Researcher: The target is a DUF4160 domain-containing protein from the FCB group, possibly just one domain of it, and the binder is a nanobody.

Target sequence: MPTLLILFGLRFYFYSNDHEPFHIHVESSDGIAKYGIENGEVLLIKNEGLKIKDLKLAESIIEENKEIFEKEWNRFFGKDA

Starting nanobody: EVQLVESGGGVVQPGGSLRLSCAASGFTLSKVNSYWYRQAAGIERELIASISKKGGTDYVDSVKGRFTISRDNSENTMYLQMNSLRAEDTGLYYCTAQRDIDYGGGIITYMYWGQGTLVTVSS

Predicted complex (target, then binder):
């Protein structure tokens, strides 16, 4: 799984399974969360174990980097990958 | 049909209390992770409380010790007890629930949102 960013004990990556829309996975020692982007907004889709403090931090980091993350996902799974 | 319906919002004085309800239909609330968000005017939605399917709870620091999330599985309803309310708690409160749907070839996750219930804390 390509790692996009590691920051503040959070690992941001995407899953190589392409049967779903673009999602960002966030991993910490506490668990894994998944975020999607709808109409330009970062949305929590699933959380297994992350605390709200880390969920809010992850959301802020994804919001700041969402265009770059989406570009990298498209490069891996689009026609240019 | 999946539906989440919030109720219990209203106007209260600072220091007052409200209990919000989130009634779920079309799925079993105790089998999913559920959340409360709030949104003040001109601000992004803020995740404030969570309850896991196993009953574990978590809160944002600004509400910790004042708000309590709970679930009544026999009524398929989630609650947010809000005590010691402050002006900054004013906003539209949403309940949400995440669901994983297995289609045999994979899992699709949906986050369902209610319509919101308004809480106004006026001095």
């Amino acid at each position: 799984m390509p790692t996009l960013l590691i920051l503040f004990g959070l690992r941001f990556y995407f899953y190589s399974n392409d049967h779903e829309p673009f999602h960002i996975h966030v991993e910490s020692s506490d668990g894994i969360a998944k975020y999607g982007i709808e109409n330009g907004e970062v949305l929590l889709i699933k959380n297994e174990g992350l605390k709200i403090k880390d969920l809010k931090l992850a959301e802020s980091i994804i919001e700041e980097n969402k265009e770059i993350f989406e570009k990298e996902w498209n490069r891996f799974f689009g026609k240019d990958a | 049909e999946v539906q989440l319906v919030e109720s219990g919002g209203g106007v209260v004085q600072p220091g007052g209390s409200l209990r919000l309800s989130c009634a779920a239909s079309g799925f079993t609330l105790s089998k999913v992770n559920s959340y409360w968000y709030r949104q003040a005017a001109g601000i992004e939605r803020e995740l404030i409380a969570s309850i896991s399917k196993k009953g574990g709870t978590d809160y944002v620091d600004s509400v910790k010790g004042r708000f309590t999330i709970s679930r009544d599985n026999s009524e398929n309803t989630m609650y947010l007890q809000m005590n010691s309310l402050r002006a900054e708690d004013t906003g539209l409160y949403y309940c949400t629930a995440q669901r994983d749907i297995d289609y045999g070839g994979g899992i699709i996750t949906y986050m369902y949102w209610g319509q919101g219930t308004l809480v106004t804390v006026s001095s």

Where does the nanobody sit?

Modeller: Mainly against the target's strand residues Leu44 to Asn47 and a helix carrying Ile52, Leu55 and Lys56. Numbering runs sequentially along each chain, with no antibody scheme. All structures and effects on binding are computed from a model's assessment of the interface, not measured. Each round makes substitutions in the template, the best nanobody so far, and is judged against it.

Researcher: What does Tyr59Ile do in CDR2, where the tyrosine grazes target Ile52?

Modeller: The predicted effect is neutral, so the template stays. Isoleucine grazes the same residue. Elsewhere, binder Arg45 gains a hydrogen bond to the backbone of target Val42, and binder Val60 meets target Ile52, without a net benefit.

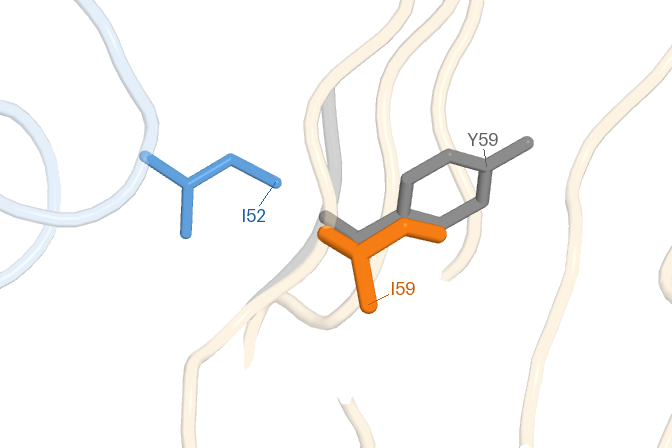
Tyr59Ile beside target Ile52, with the old side chain gray, the new one orange and the target blue. In every panel, a dashed line is a polar contact in that particular model; a bond that most other predictions lack is treated as absent in the text.

Researcher: Met111 in CDR3 lies against target Leu44 and Ile45. What about Met111Ile?

Modeller: It is computed to be strongly unfavorable, and the nanobody can no longer be placed reliably. Both residues are hydrophobic, so shape probably matters: flexible, unbranched methionine may fit along the strand where isoleucine cannot.

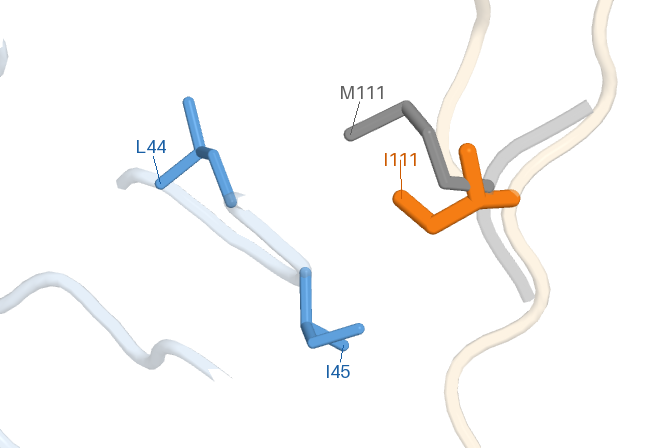
Met111Ile with target Leu44 and Ile45.

Researcher: And Ile107Lys, at a CDR3 position with no lasting target contact?

Modeller: That comes out neutral and is not kept. The lysine only brushes target Glu20, apparently too lightly for their opposite charges to matter.

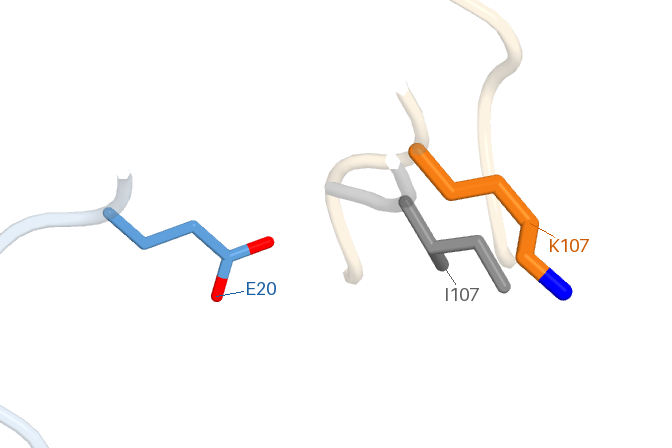
Ile107Lys near target Glu20.

Researcher: Suppose Asp58Tyr accompanies Tyr59Ile. Asp58 rests on target Lys51 and Ile52 and hydrogen-bonds to the latter's backbone, while Tyr59 just reaches that isoleucine.

Modeller: The predicted effect is strongly negative, with no dependable placement. Since Tyr59Ile alone is neutral, suspicion falls on Asp58Tyr. A bulky ring probably cannot reproduce a small carboxylate's approach to the target backbone.

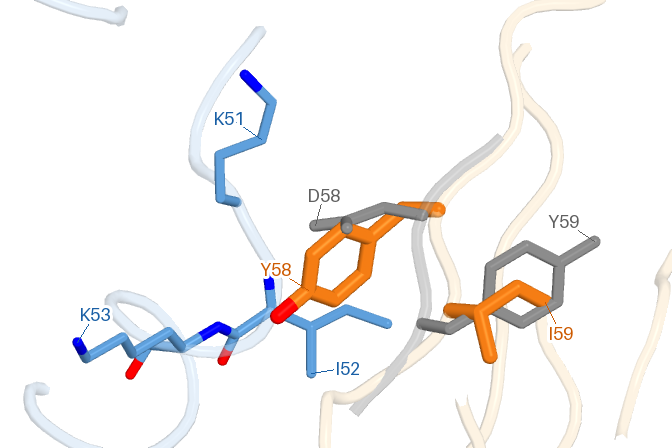
Asp58Tyr and Tyr59Ile, laid onto the template's pose, with target Lys51, Ile52 and Lys53.

Researcher: How about Asn33Lys with Ile107Asn? Asn33 in CDR1 hydrogen-bonds to the backbone of target Asn47, and Ile107 has no regular partner.

Modeller: Together they are computed to be highly unfavorable, leaving the complex uncertain. Losing the short amide's backbone bond is a plausible cause, though neither substitution is tested alone.

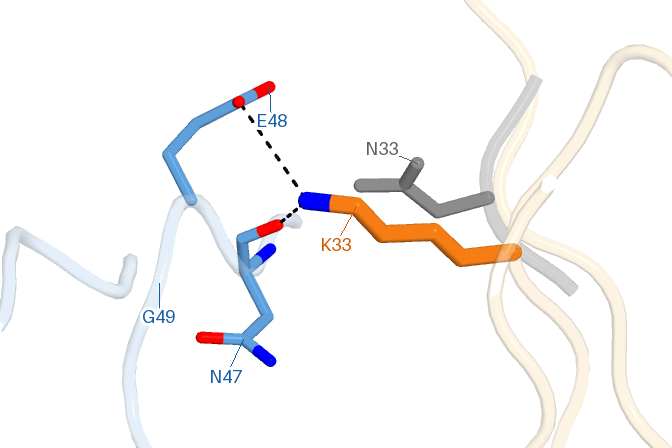
Asn33Lys with target Asn47, Glu48 and Gly49.

Researcher: Gln98 in CDR3 also bonds to the backbone of target Asn47, and leans on target Lys46. What happens with Gln98Val?

Modeller: The predicted effect is large and negative, and no trustworthy arrangement emerges. Valine is shorter and has no side-chain amide, so it presumably loses both the reach and the hydrogen bond.

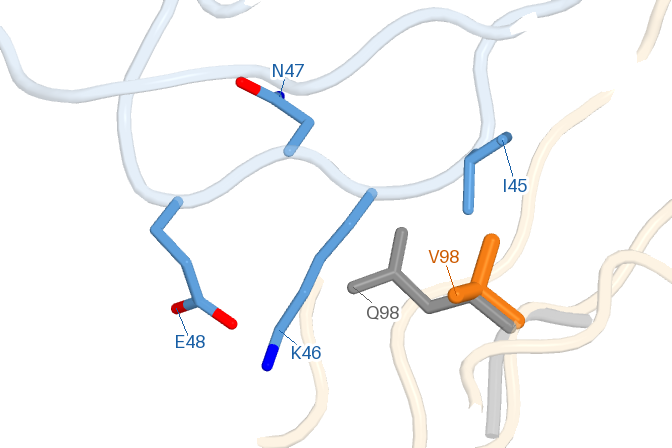
Gln98Val with target Ile45, Lys46, Asn47 and Glu48.

Researcher: Take Tyr35Thr with Ile108Arg. Tyr35 in CDR1 sits against target Leu44, while Ile108 in CDR3 makes no consistent contact.

Modeller: This pair is computed to be very unfavorable, with the nanobody's position unresolved. Threonine may be too small to cover the leucine, but this round cannot separate that from the added arginine.

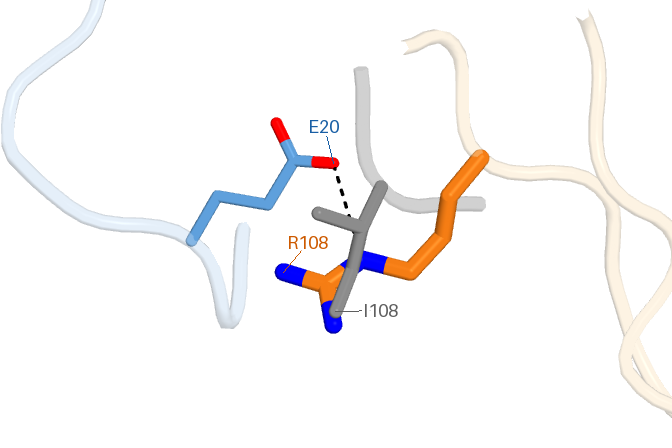
Ile108Arg near target Glu20.

Researcher: What of Ser52Thr in CDR2? That serine has no stable contact with the target.

Modeller: Its predicted effect is positive, and the variant becomes the template. Threonine makes no stable contact either, so the contacts do not explain the gain. Its extra methyl group might help steady the loop.

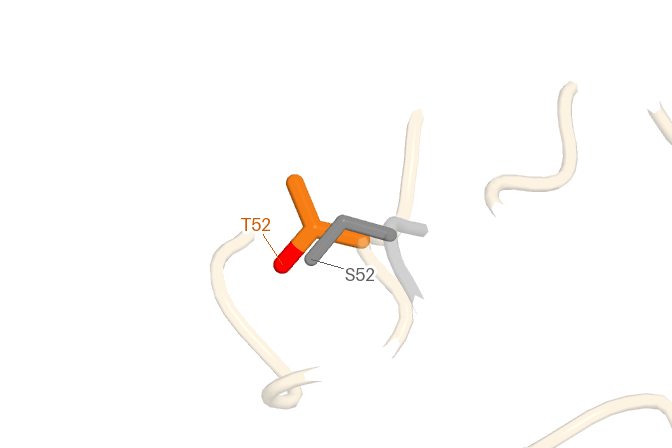
Ser52Thr, with no target residue close enough to draw.

Researcher: Thr109 in CDR3 nestles against target Ile45 and Lys46. How does Thr109Ile fare?

Modeller: It is computed to be sharply unfavorable, and the docking becomes unreliable. Isoleucine adds bulk and removes a hydroxyl, either of which could be a problem so close to the strand.

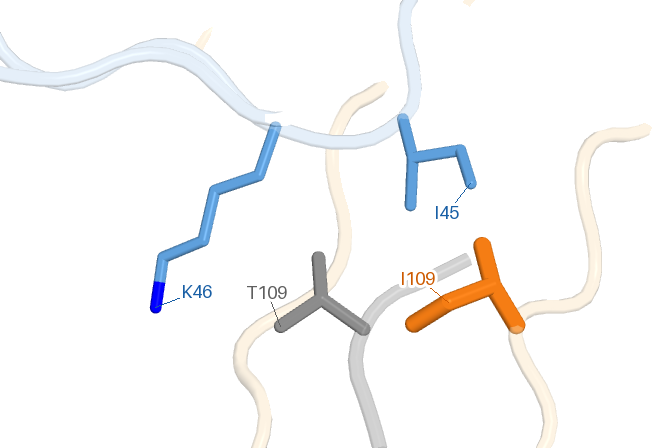
Thr109Ile, laid onto the template's pose, with target Ile45 and Lys46.

Researcher: Its neighbor Tyr110 only skims target Ile45. What does Tyr110Trp give?

Modeller: A strongly negative predicted effect, with no clear placement. So light a contact hardly explains that, though the larger ring might disturb the shape of CDR3.

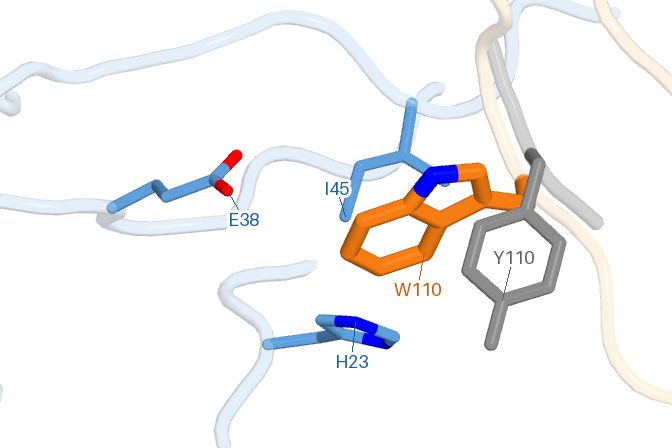
Tyr110Trp with target His23, Glu38 and Ile45.

Researcher: And Ser50Ala in CDR2, where the serine lies against target Ile52?

Modeller: That is computed to be unfavorable. Alanine keeps the contact, so the cause is not evident at the interface. The hydroxyl may support the nanobody's own local structure.

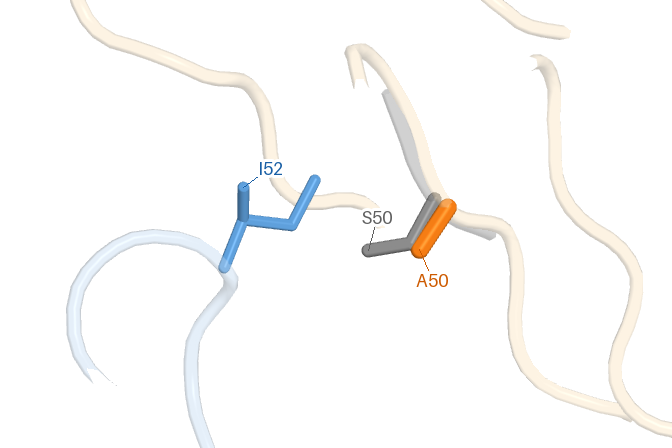
Ser50Ala beside target Ile52.

Researcher: Back at Asp58, with its hold on target Lys51 and Ile52, what does Asp58Leu do?

Modeller: The predicted effect is severely negative, and the binding geometry is left in doubt. Leucine is closer to aspartate in size than tyrosine is, but its side chain cannot hydrogen-bond. Both results suggest a need for a compact acceptor facing the backbone of target Ile52.

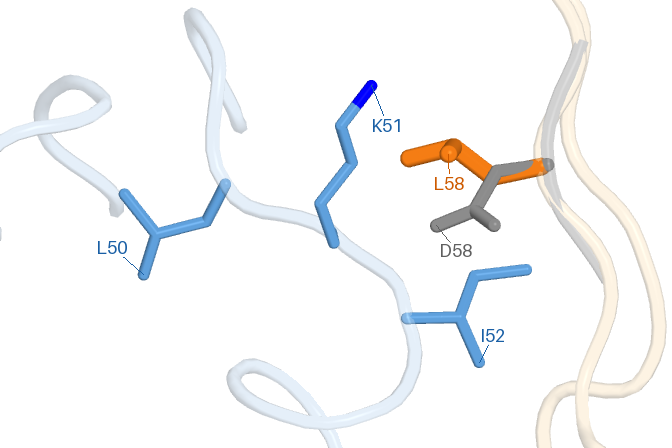
Asp58Leu, laid onto the template's pose, with target Leu50, Lys51 and Ile52.

Researcher: What about Thr109Ser, at the threonine touching target Ile45 and Lys46?

Modeller: It is computed to be favorable and joins Ser52Thr in the template. Serine stays against target Lys46 but gives up Ile45. Taken with the isoleucine result, this suggests that a small polar residue fits better than a branched one.

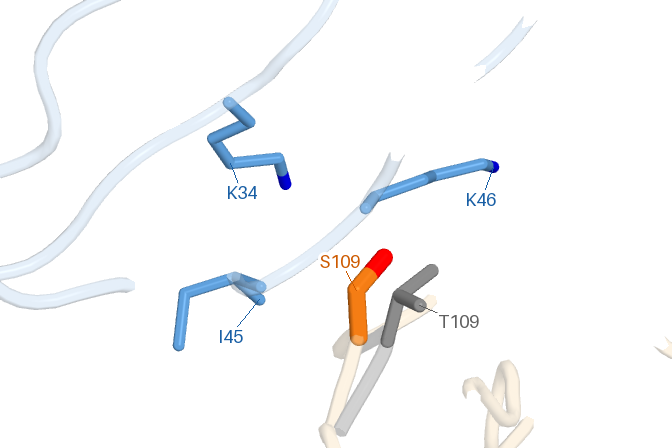
Thr109Ser with target Lys34, Ile45 and Lys46.

Researcher: Ile101 in CDR3 has no persistent target partner. How does Ile101Val compare?

Modeller: The prediction is essentially unchanged, and the template keeps isoleucine. Valine finds no partner either, so the missing carbon probably matters little to the interface.

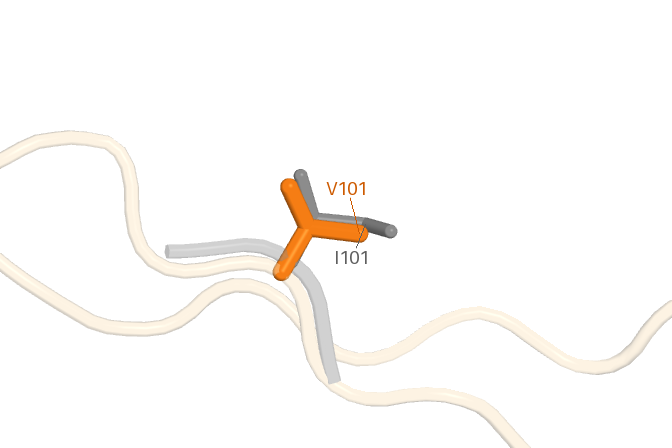
Ile101Val, with no target residue near enough to show.

Researcher: What does Tyr35Thr do alone, replacing the ring that rests on target Leu44?

Modeller: Its predicted effect is strongly negative. Threonine makes no sustained contact, and binder Ser50 also loses touch with target Ile52. The ring seems to help seat the nanobody across both strand and helix, and its loss could account for the earlier result with Ile108Arg.

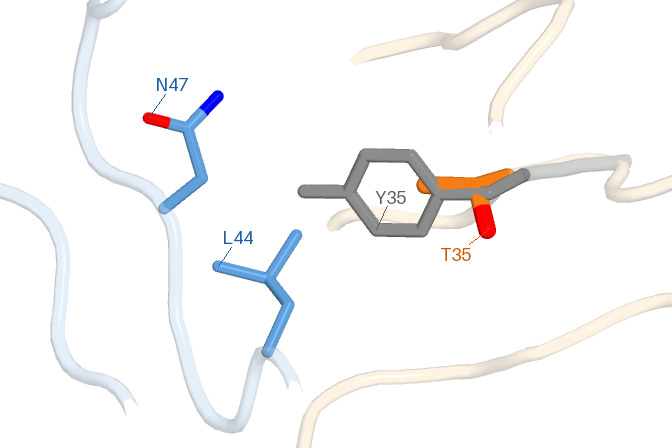
Tyr35Thr with target Leu44 and Asn47.

Researcher: Consider Tyr59Met with Gln98Val. Tyr59 grazes target Ile52. In this template, Gln98 hydrogen-bonds to target Glu48 as well as holding target Lys46 and the Asn47 backbone.

Modeller: The combination is computed to be highly unfavorable and yields no credible pose. Gln98Val alone behaves the same way, so the lost amide is the likelier cause, and methionine does not compensate.

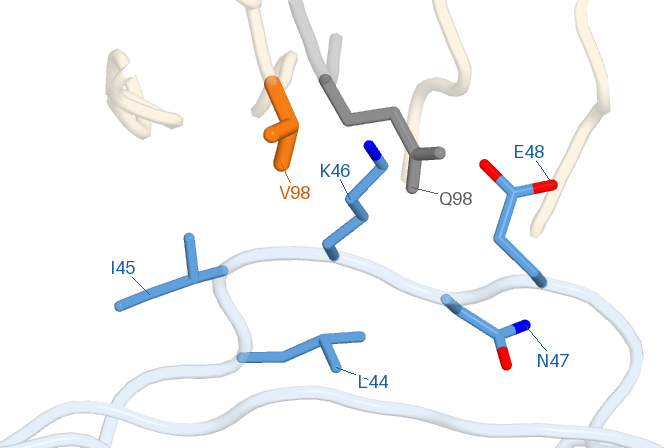
Gln98Val with target residues Leu44 through Glu48.

Researcher: And Gly105Ser with Met111Leu, both in CDR3? The glycine brushes target His19, and the methionine spans target Leu44 and Ile45.

Modeller: Here the predicted effect is large and negative. Serine still brushes the histidine, while leucine keeps target Leu44 but loses Ile45. As with Met111Ile, a branched chain may fit poorly, although a cost from replacing the flexible glycine cannot be excluded.

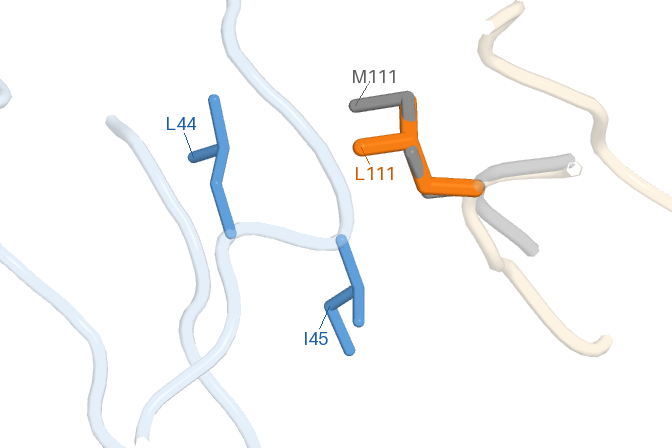
Met111Leu with target Leu44 and Ile45.

Researcher: How about Lys31Asp with Tyr103Thr? Lys31 in CDR1 has no settled contact, and Tyr103 in CDR3 lightly touches target His19.

Modeller: The pair is computed to be favorable, and both enter the template. Neither new residue holds the target, but binder Ser109 gains a hydrogen bond to target Lys34. CDR3 may settle differently, or the added negative charge may suit this lysine-rich site. Neither substitution can be credited separately.

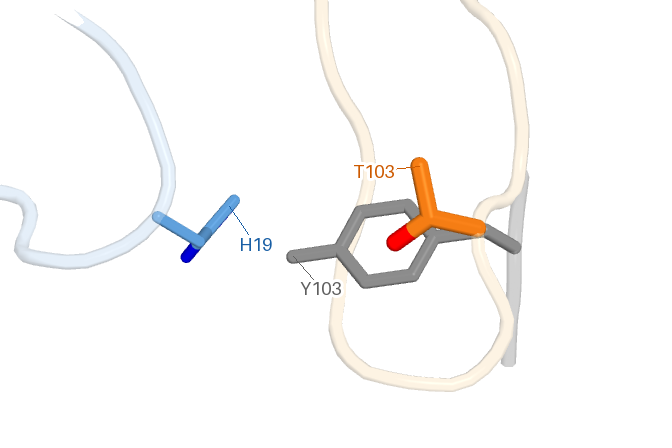
Tyr103Thr near target His19.

Researcher: Which design is best overall?

Modeller: The one carrying Lys31Asp, Ser52Thr, Tyr103Thr and Thr109Ser: EVQLVESGGGVVQPGGSLRLSCAASGFTLSDVNSYWYRQAAGIERELIASITKKGGTDYVDSVKGRFTISRDNSENTMYLQMNSLRAEDTGLYYCTAQRDIDTGGGIISYMYWGQGTLVTVSS

Relative to the start, the predicted effect is strongly positive, and the interface is modelled with confidence. Binder Ile108 now lies against target His19 and Glu20, and binder Ser109 makes a backbone hydrogen bond to that glutamate.

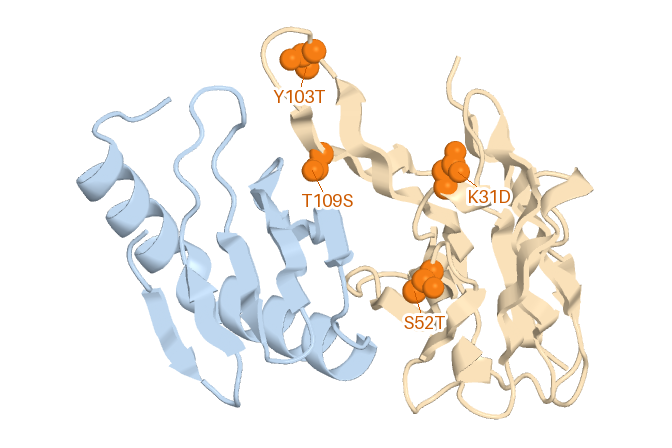
The whole final complex, with the target pale blue, the binder pale orange and side chains that differ from the start as orange spheres.

Researcher: So what does this target want from a binder?

Modeller: The predictions favor polar side chains that reach its backbone: binder Asn33 and Gln98 at target Asn47, and binder Asp58 at target Ile52. They also favor an aromatic ring at binder position 35 over target Leu44, and unbranched methionine at 111 across target Leu44 and Ile45. Serine is the preferred residue of those tried at binder positions 50 and 109.

Around this core, binder Leu47 covers target Ile52 and Leu55, while binder Arg45, Glu46 and Asp100 form modelled salt bridges with target Glu41, Lys56 and Lys46, respectively, though no round tests them.

The predictions argue against making the backbone-binding residues hydrophobic, shrinking binder Tyr35, branching at 111, or adding bulk at 109 or 110. They favor keeping that core intact, with a small polar side chain at 109, and looking for gains in nearby loop positions that have little direct contact with the target.